Designing a minibinder against ribose 5-phosphate isomerase B

How can a small helical protein cover exposed aromatic rings while accommodating the charges and loop backbone beside them? This site on bacterial ribose 5-phosphate isomerase B poses that problem, since burying a polar group is costly unless something replaces the water it loses.

Target sequence: MKIALGADFYGFELKEALKQHLLKKGIEVEDLGISDRTATTPYYETATVVAQRVGKQQAERGILVCGTGMGMAIIANKHPGVYAAVCENPNAAEKSRSINNSNILTLGGFITSPESALEIVDTWLKTEFTQGWEPSIQEWLQNSMHDIADLEKQQFGKE

Starting binder, 64 residues: SVAKKAAGFRAPDAFLQREIRRIREEKRAVGGPDIYLDSHERQMERILEATREVLARLEAELAQ

This is the structural model for those sequences.
Amino acid sequence: MKIALGADFYGFELKEALKQHLLKKGIEVEDLGISDRTATTPYYETATVVAQRVGKQQAERGILVCGTGMGMAIIANKHPGVYAAVCENPNAAEKSRSINNSNILTLGGFITSPESALEIVDTWLKTEFTQGWEPSIQEWLQNSMHDIADLEKQQFGKE
Amino acid sequence: SVAKKAAGFRAPDAFLQREIRRIREEKRAVGGPDIYLDSHERQMERILEATREVLARLEAELAQ
Repeated sequence: MKIALGADFYGFELKEALKQHLLKKGIEVEDLGISDRTATTPYYETATVVAQRVGKQQAERGILVCGTGMGMAIIANKHPGVYAAVCENPNAAEKSRSINNSNILTLGGFITSPESALEIVDTWLKTEFTQGWEPSIQEWLQNSMHDIADLEKQQFGKE
Repeated sequence: SVAKKAAGFRAPDAFLQREIRRIREEKRAVGGPDIYLDSHERQMERILEATREVLARLEAELAQ
């Protein structure tokens, strides 16, 4: 699994803690910035670079960190093929994977402690789409992704 | 402009100080060690330090 990482100024410290955690787990990481704790690259530039990697399937998943995580999700979700979710606890991370097939996790340095973030990320990484649902619900969830892809084409399509 | 960037970092300083104070109050209410609150306080302190460092750099540029 290859994960694209990004943060703005407010998310830098948390991103670095997550990067070390992922590397210890043997996960391939592409760190797309920022790389200096005082860099002023705005969150929407970093979000765009990571979202493009994930949306073009150049990375399997992404993790984005800003002050609240919400701006990261907003910008990432403007990219086709991206399903970004702000997750403030492990249950949200589990549901974002098992129900919504999230491929970008977002976190906020103002909201989430490093210790909580490790638990959230571990839950998000281990949870598969449709995991834990009854077979009829699993089928409905899988079919819903086709409808969502069609909606994406309608909203982001040419013309 | 350097002036607009500096203004953009002054407001976060006050916000970050308020949030750190709230975490410290929560720690007092817990009344003992709490790894989640301790690490979050430290993270917010590092963010505040970085904010002040950037602001000092920008203000030095303005003084030139």

All structures and binding outcomes here are computed, and none has been tested by experiment.

The starting binder lays two helices over the target's Phe9, Tyr10 and Phe110. The second stretches from target Pro114, Glu115 and Glu119, past Glu13, to Arg37. Each step mutates the running best, initially this binder.

Step 1. Should I expect I47V, A50G and R57N to leave binding intact, or change it?

Prediction: Change it, for the worse. In the second helix, binder Ile47 rests on target Tyr10, Ala50 meets target Phe9 and Arg37, and Arg57 grazes target Thr38. The variant cannot be placed reliably, but smaller side chains may thin the packing, and glycine may loosen the helix.

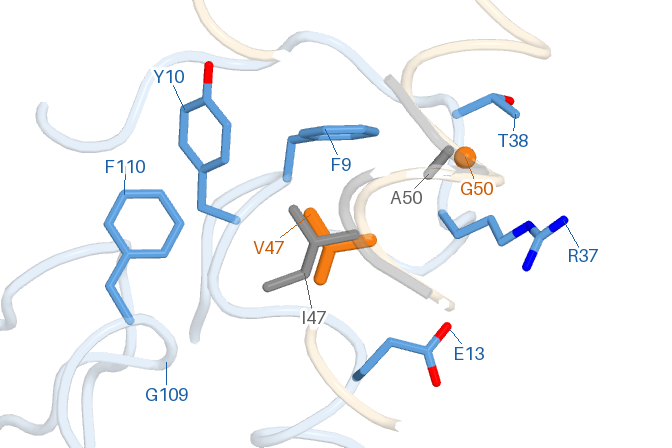
I47V and A50G near target Phe9, Tyr10 and Arg37, with old side chains gray, new ones orange and target residues blue. Dashes in these pictures mark polar contacts in a single prediction; the text follows the consensus of the predictions, so the two can differ.

Step 2. How should the P12M, A50K variant rank against the running best?

Prediction: Far above it, and both mutations carry forward. In the first helix, binder Met12 keeps proline's contact with target Tyr10 and adds Phe110. Binder Lys50 retains alanine's packing, hydrogen-bonds to the backbone of target Phe9 and Arg37, and forms a salt bridge with Glu13. Together these gains probably outweigh the packing lost at binder Thr51 and Glu53.

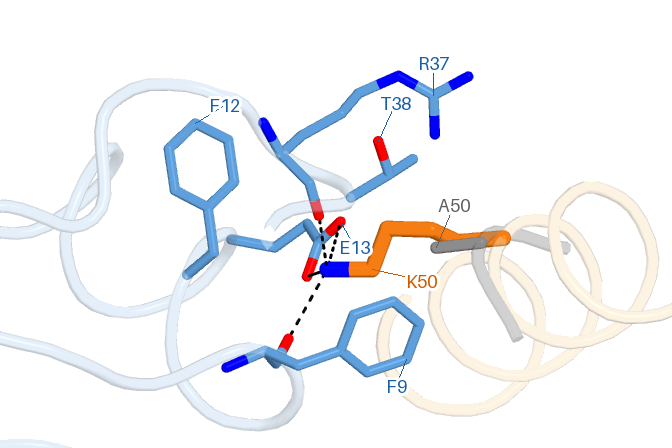
A50K beside target Phe9, Glu13 and Arg37.

Step 3. Assume M12F, I47A and V54K are introduced. Is binding predicted to drop?

Prediction: Yes, steeply. Binder Met12 and Ile47 both cover target Tyr10, while binder Val54 meets target Phe9 and Thr38. No dependable pose emerges. A rigid ring, a shortened side chain and a new charge may together spoil this nonpolar fit.

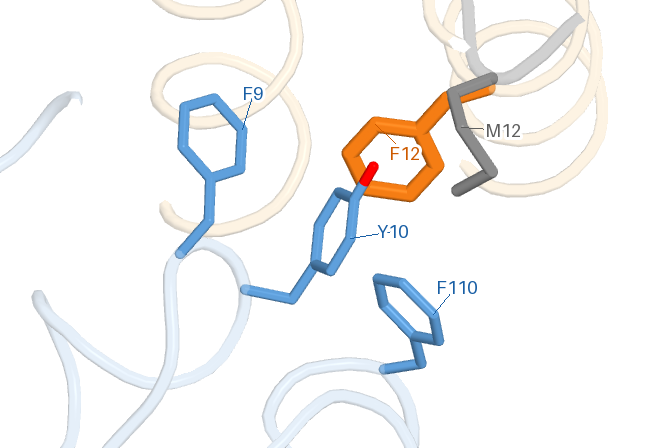
M12F, with the variant laid onto the earlier pose, near target Phe9, Tyr10 and Phe110.

Step 4. Pick the word for binding with F9I and L16A: stronger or weaker?

Prediction: Much weaker. The binder's Phe9 lies against the target's Phe9 and Thr40, and binder Leu16 against target Phe110. The new contacts are uncertain, though the first helix plausibly covers less of the aromatic surface.

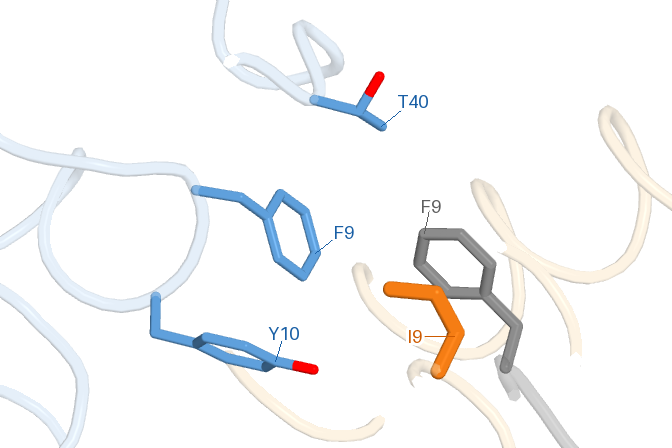
F9I near target Phe9, Tyr10 and Thr40.

Step 5. Should I expect F15V and I47L to preserve binding, or alter it?

Prediction: Alter it, much for the worse. Binder Phe15 and Ile47 contact target Phe110 and Tyr10, respectively. The variant has no trustworthy pose, but both replacements are hydrophobic, which suggests that size or shape matters too.

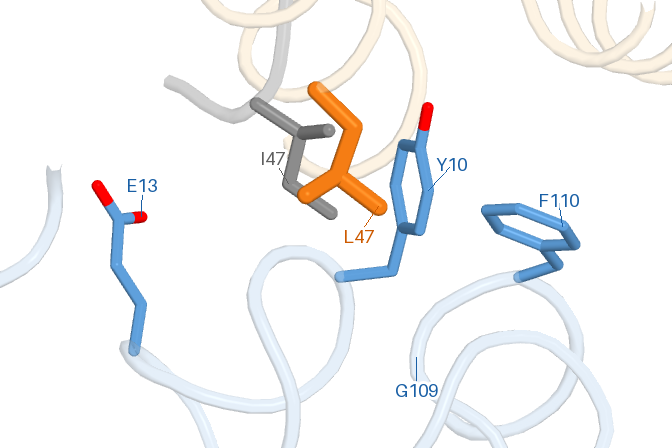
I47L near target Tyr10 and Phe110.

Step 6. Where does the F9L, Y36E variant rank against the running best?

Prediction: Below it. Binder Leu9 gives up target Phe9 and Thr40, merely brushing Tyr10. In the second helix, binder Tyr36 lies along target Glu115, Ser116 and Glu119, hydrogen-bonding to the last. Glutamate bonds to target Ser113 and Ser116 instead, but its charge may suit these acidic surroundings poorly. Binder Ser39 and His40 also lose contacts.

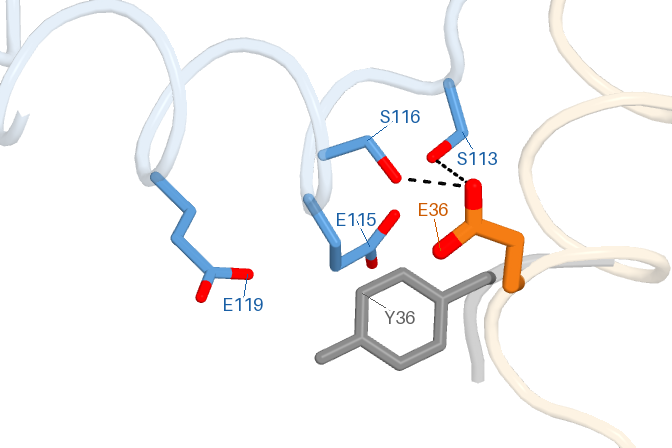
Y36E among target Ser113, Glu115, Ser116 and Glu119.

Step 7. Suppose H40N and V54M are introduced. Is binding expected to fall?

Prediction: Yes, it falls. Binder His40 hydrogen-bonds to the backbone of target Gly109 and Phe110, whereas the shorter asparagine only skims that loop. Binder Met54 keeps valine's partners, so the lost bonds seem the likelier cause, despite new contacts from binder Lys5 and Ile47.

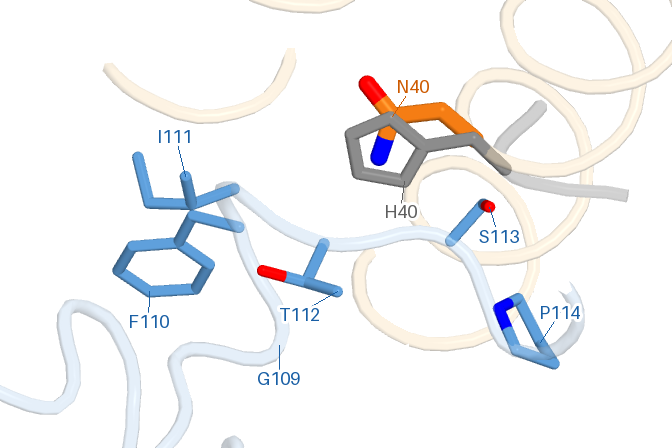
H40N beside the target stretch from Gly109 to Pro114.

Step 8. Which word fits binding with Y36T and K50E: stronger or weaker?

Prediction: Far weaker. The variant's placement is unresolved. Threonine probably cannot match tyrosine's reach to target Glu119, and reversing the charge of binder Lys50 would turn attraction to target Glu13 into repulsion.

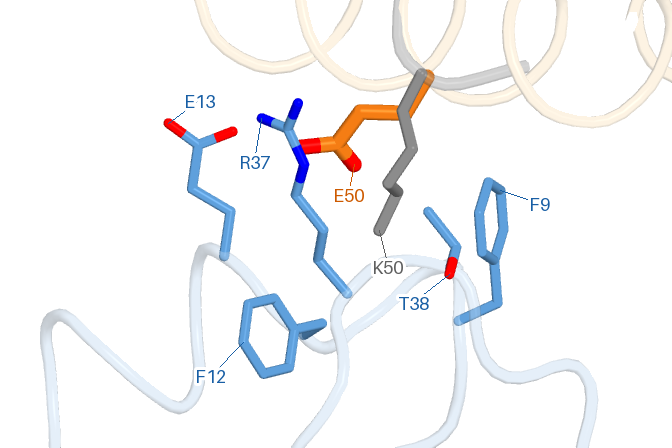
K50E near target Phe9, Glu13 and Arg37.

Step 9. Should F15Q and I35M leave binding intact, or change it?

Prediction: Change it, greatly for the worse. Binder Phe15 rests on target Phe110, while binder Ile35 hardly reaches target Glu115. Losing the ring is a plausible cause, as in step 5, but neither step isolates it or yields a reliable pose.

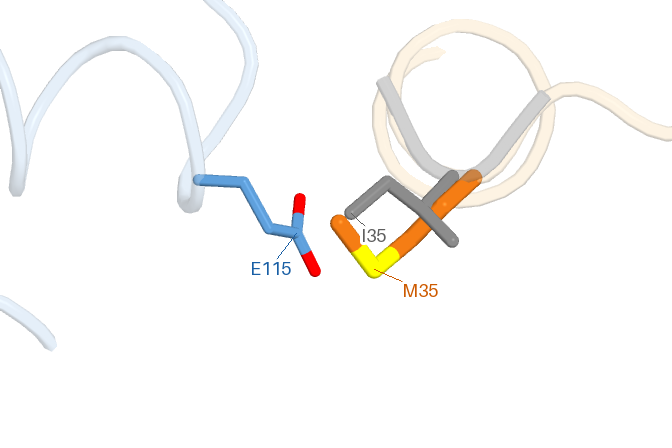
I35M beside target Glu115.

Step 10. How should Q43L with K50R rank against the running best?

Prediction: Above it, and both carry forward. Binder Gln43 hydrogen-bonds to the backbone of target Gly109 and Thr112; leucine instead nestles against Glu13 and Gly109 while keeping Pro114. Binder Arg50 preserves lysine's interactions and reaches target Phe12, though it sits near the like-charged Arg37. Binder Arg57 gains a hydrogen bond to target Thr38. The added contacts may outweigh the costs, but neither mutation can be credited alone.

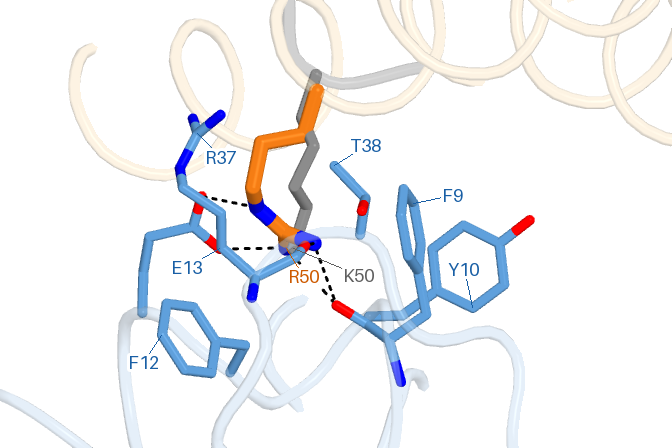
K50R among target Phe9, Phe12, Glu13 and Arg37.

Step 11. Assume I35S and S39I are made. Is binding predicted to drop?

Prediction: Yes, sharply. Binder Ser35 trades isoleucine's packing against target Glu115 for a hydrogen bond. Binder Ile39 keeps serine's contact with target Pro114 and adds Glu115, while binder Leu43 exchanges target Gly109 for Leu14. These contacts do not explain so large a loss.

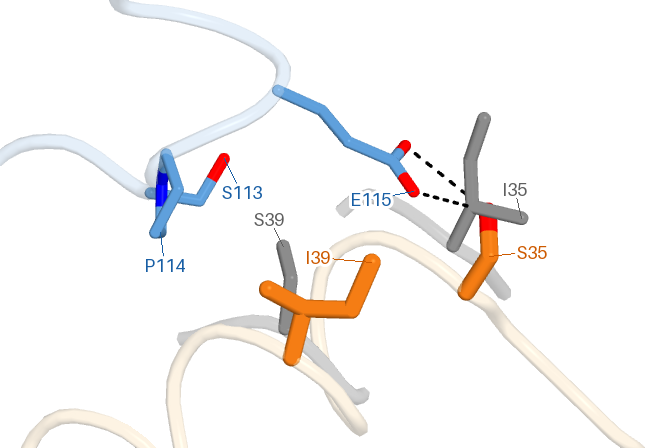
S39I and I35S near target Ser113, Pro114 and Glu115.

Step 12. Choose the word for binding with M12L and S39V: stronger or weaker?

Prediction: Much weaker. Binder Met12 spans target Tyr10 and Phe110, and binder Ser39 sits against target Pro114. Branched replacements may fit these spaces badly, though there is no credible pose to check.

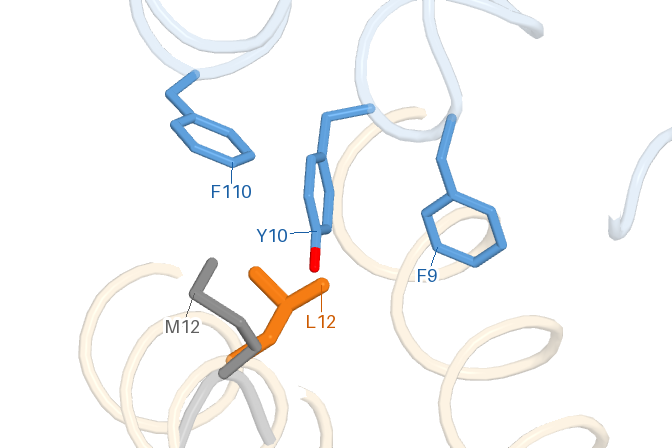
M12L, with the variant overlaid on the earlier pose, near target Tyr10 and Phe110.

Step 13. Should I expect F9Y and Y36D to maintain binding, or change it?

Prediction: Change it, for the worse. Binder Tyr9 keeps target Phe9 but loses Thr40. Binder Asp36 bonds to target Ser113 and Ser116, giving up tyrosine's packing and its bond to Glu119. As in step 6, the serine bonds apparently cannot offset the combined losses.

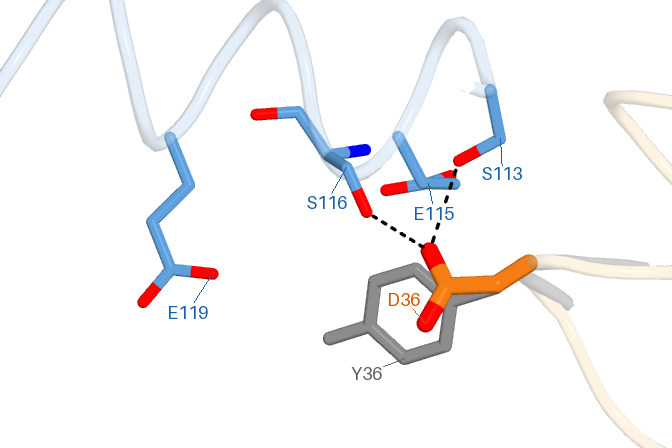
Y36D among target Ser113, Ser116 and Glu119.

Step 14. How does the T51V, V54A variant rank against the running best?

Prediction: About level, so the running best stays. Binder position 51 only grazes target Phe9 and Tyr10 with either side chain. Binder Ala54 loses valine's contact with target Phe9 and Thr38, and binder Arg57 loses its hydrogen bond, suggesting that this edge contributes little.

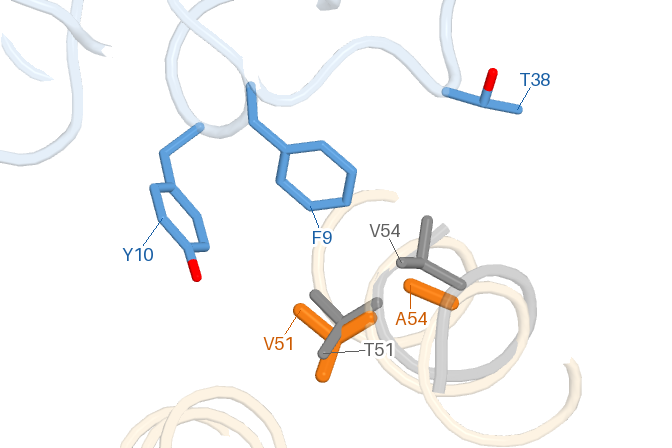
T51V and V54A near target Phe9, Tyr10 and Thr38.

Step 15. Suppose R18D, R42E and E49D are introduced. Is binding expected to drop?

Prediction: No, it stays about level, and the mutations are not kept. None of these binder positions touches the target steadily before or after, which probably explains why even charge reversals are tolerated.

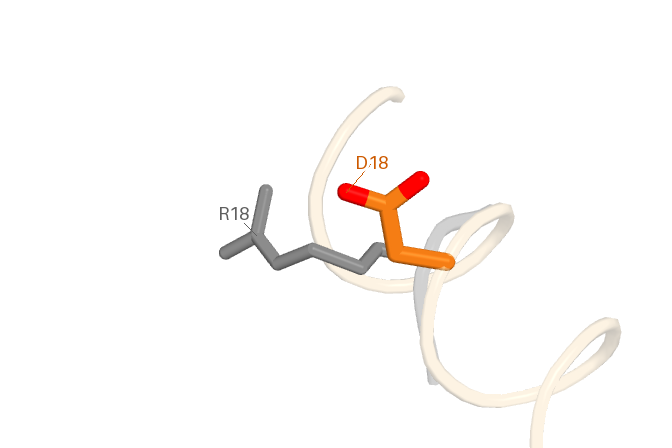
R18D, with no target residue close enough to draw.

Step 16. Pick the word for binding with E19K, R42E and R50K: stronger or weaker?

Prediction: Stronger, and all three are kept. Binder Glu19 has no steady target contact, whereas lysine hydrogen-bonds to the backbone of target Phe110. Binder position 42 stays out of contact. Binder Lys50 keeps the salt bridge and backbone bonds, shedding both the contact with target Phe12 and the close approach to Arg37's charge. Binder Arg57 loses its bond to target Thr38. The new hydrogen bond and eased repulsion may both help.

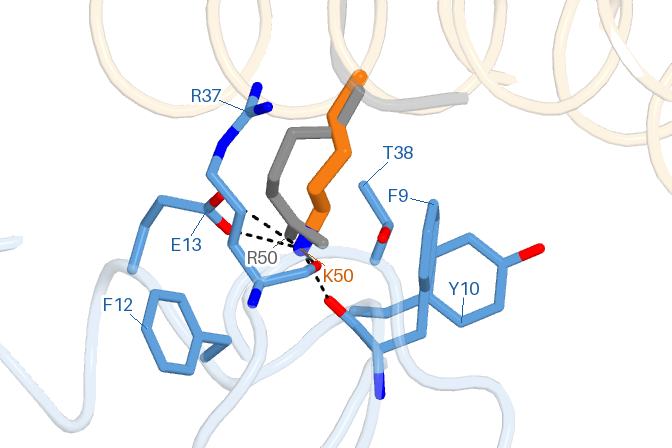
R50K among target Phe9, Phe12, Glu13 and Arg37.

The overall best is the step 16 design, which carries P12M, E19K, R42E, Q43L and A50K. Its interface is confidently modelled, and it is predicted to bind far better than the start.

Final sequence: SVAKKAAGFRAMDAFLQRKIRRIREEKRAVGGPDIYLDSHEELMERILEKTREVLARLEAELAQ

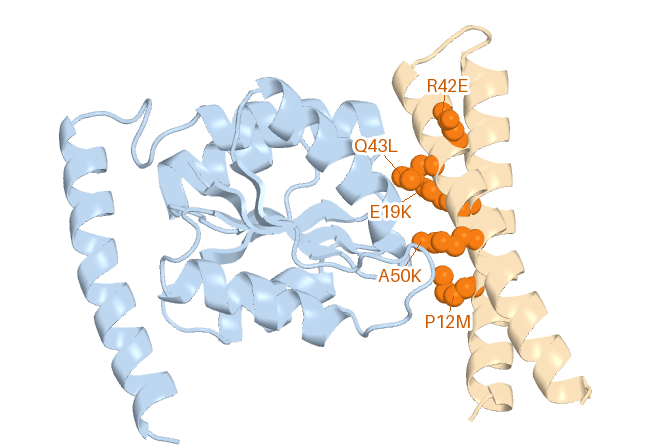
The final complex, with the target pale blue, the binder pale orange and side chains that differ from the start as orange spheres.

What does this target want from a binder? Because the mutations come in groups, each position's role is an inference. The predictions favor well-fitted hydrophobic cover for target Phe9, Tyr10 and Phe110, supplied by binder Phe9, Met12, Phe15, Leu16, Met44 and Ile47. Around it, they favor hydrogen-bond donors with reach: binder Lys19 and His40 to the backbone at target Gly109 and Phe110, binder Tyr36 to target Glu119, and a long positive side chain at binder position 50 to target Glu13 and nearby backbone. Beside target Pro114, the favored binder has a small Ser39 and a nonpolar Leu43.

Binder positions 18, 42, 49 and 51 appear tolerant, as does alanine at 54. The predictions disfavor variants that shrink or reshape the central hydrophobic side chains, shorten His40, put a branched residue at 39, or place an acid at 36 or 50.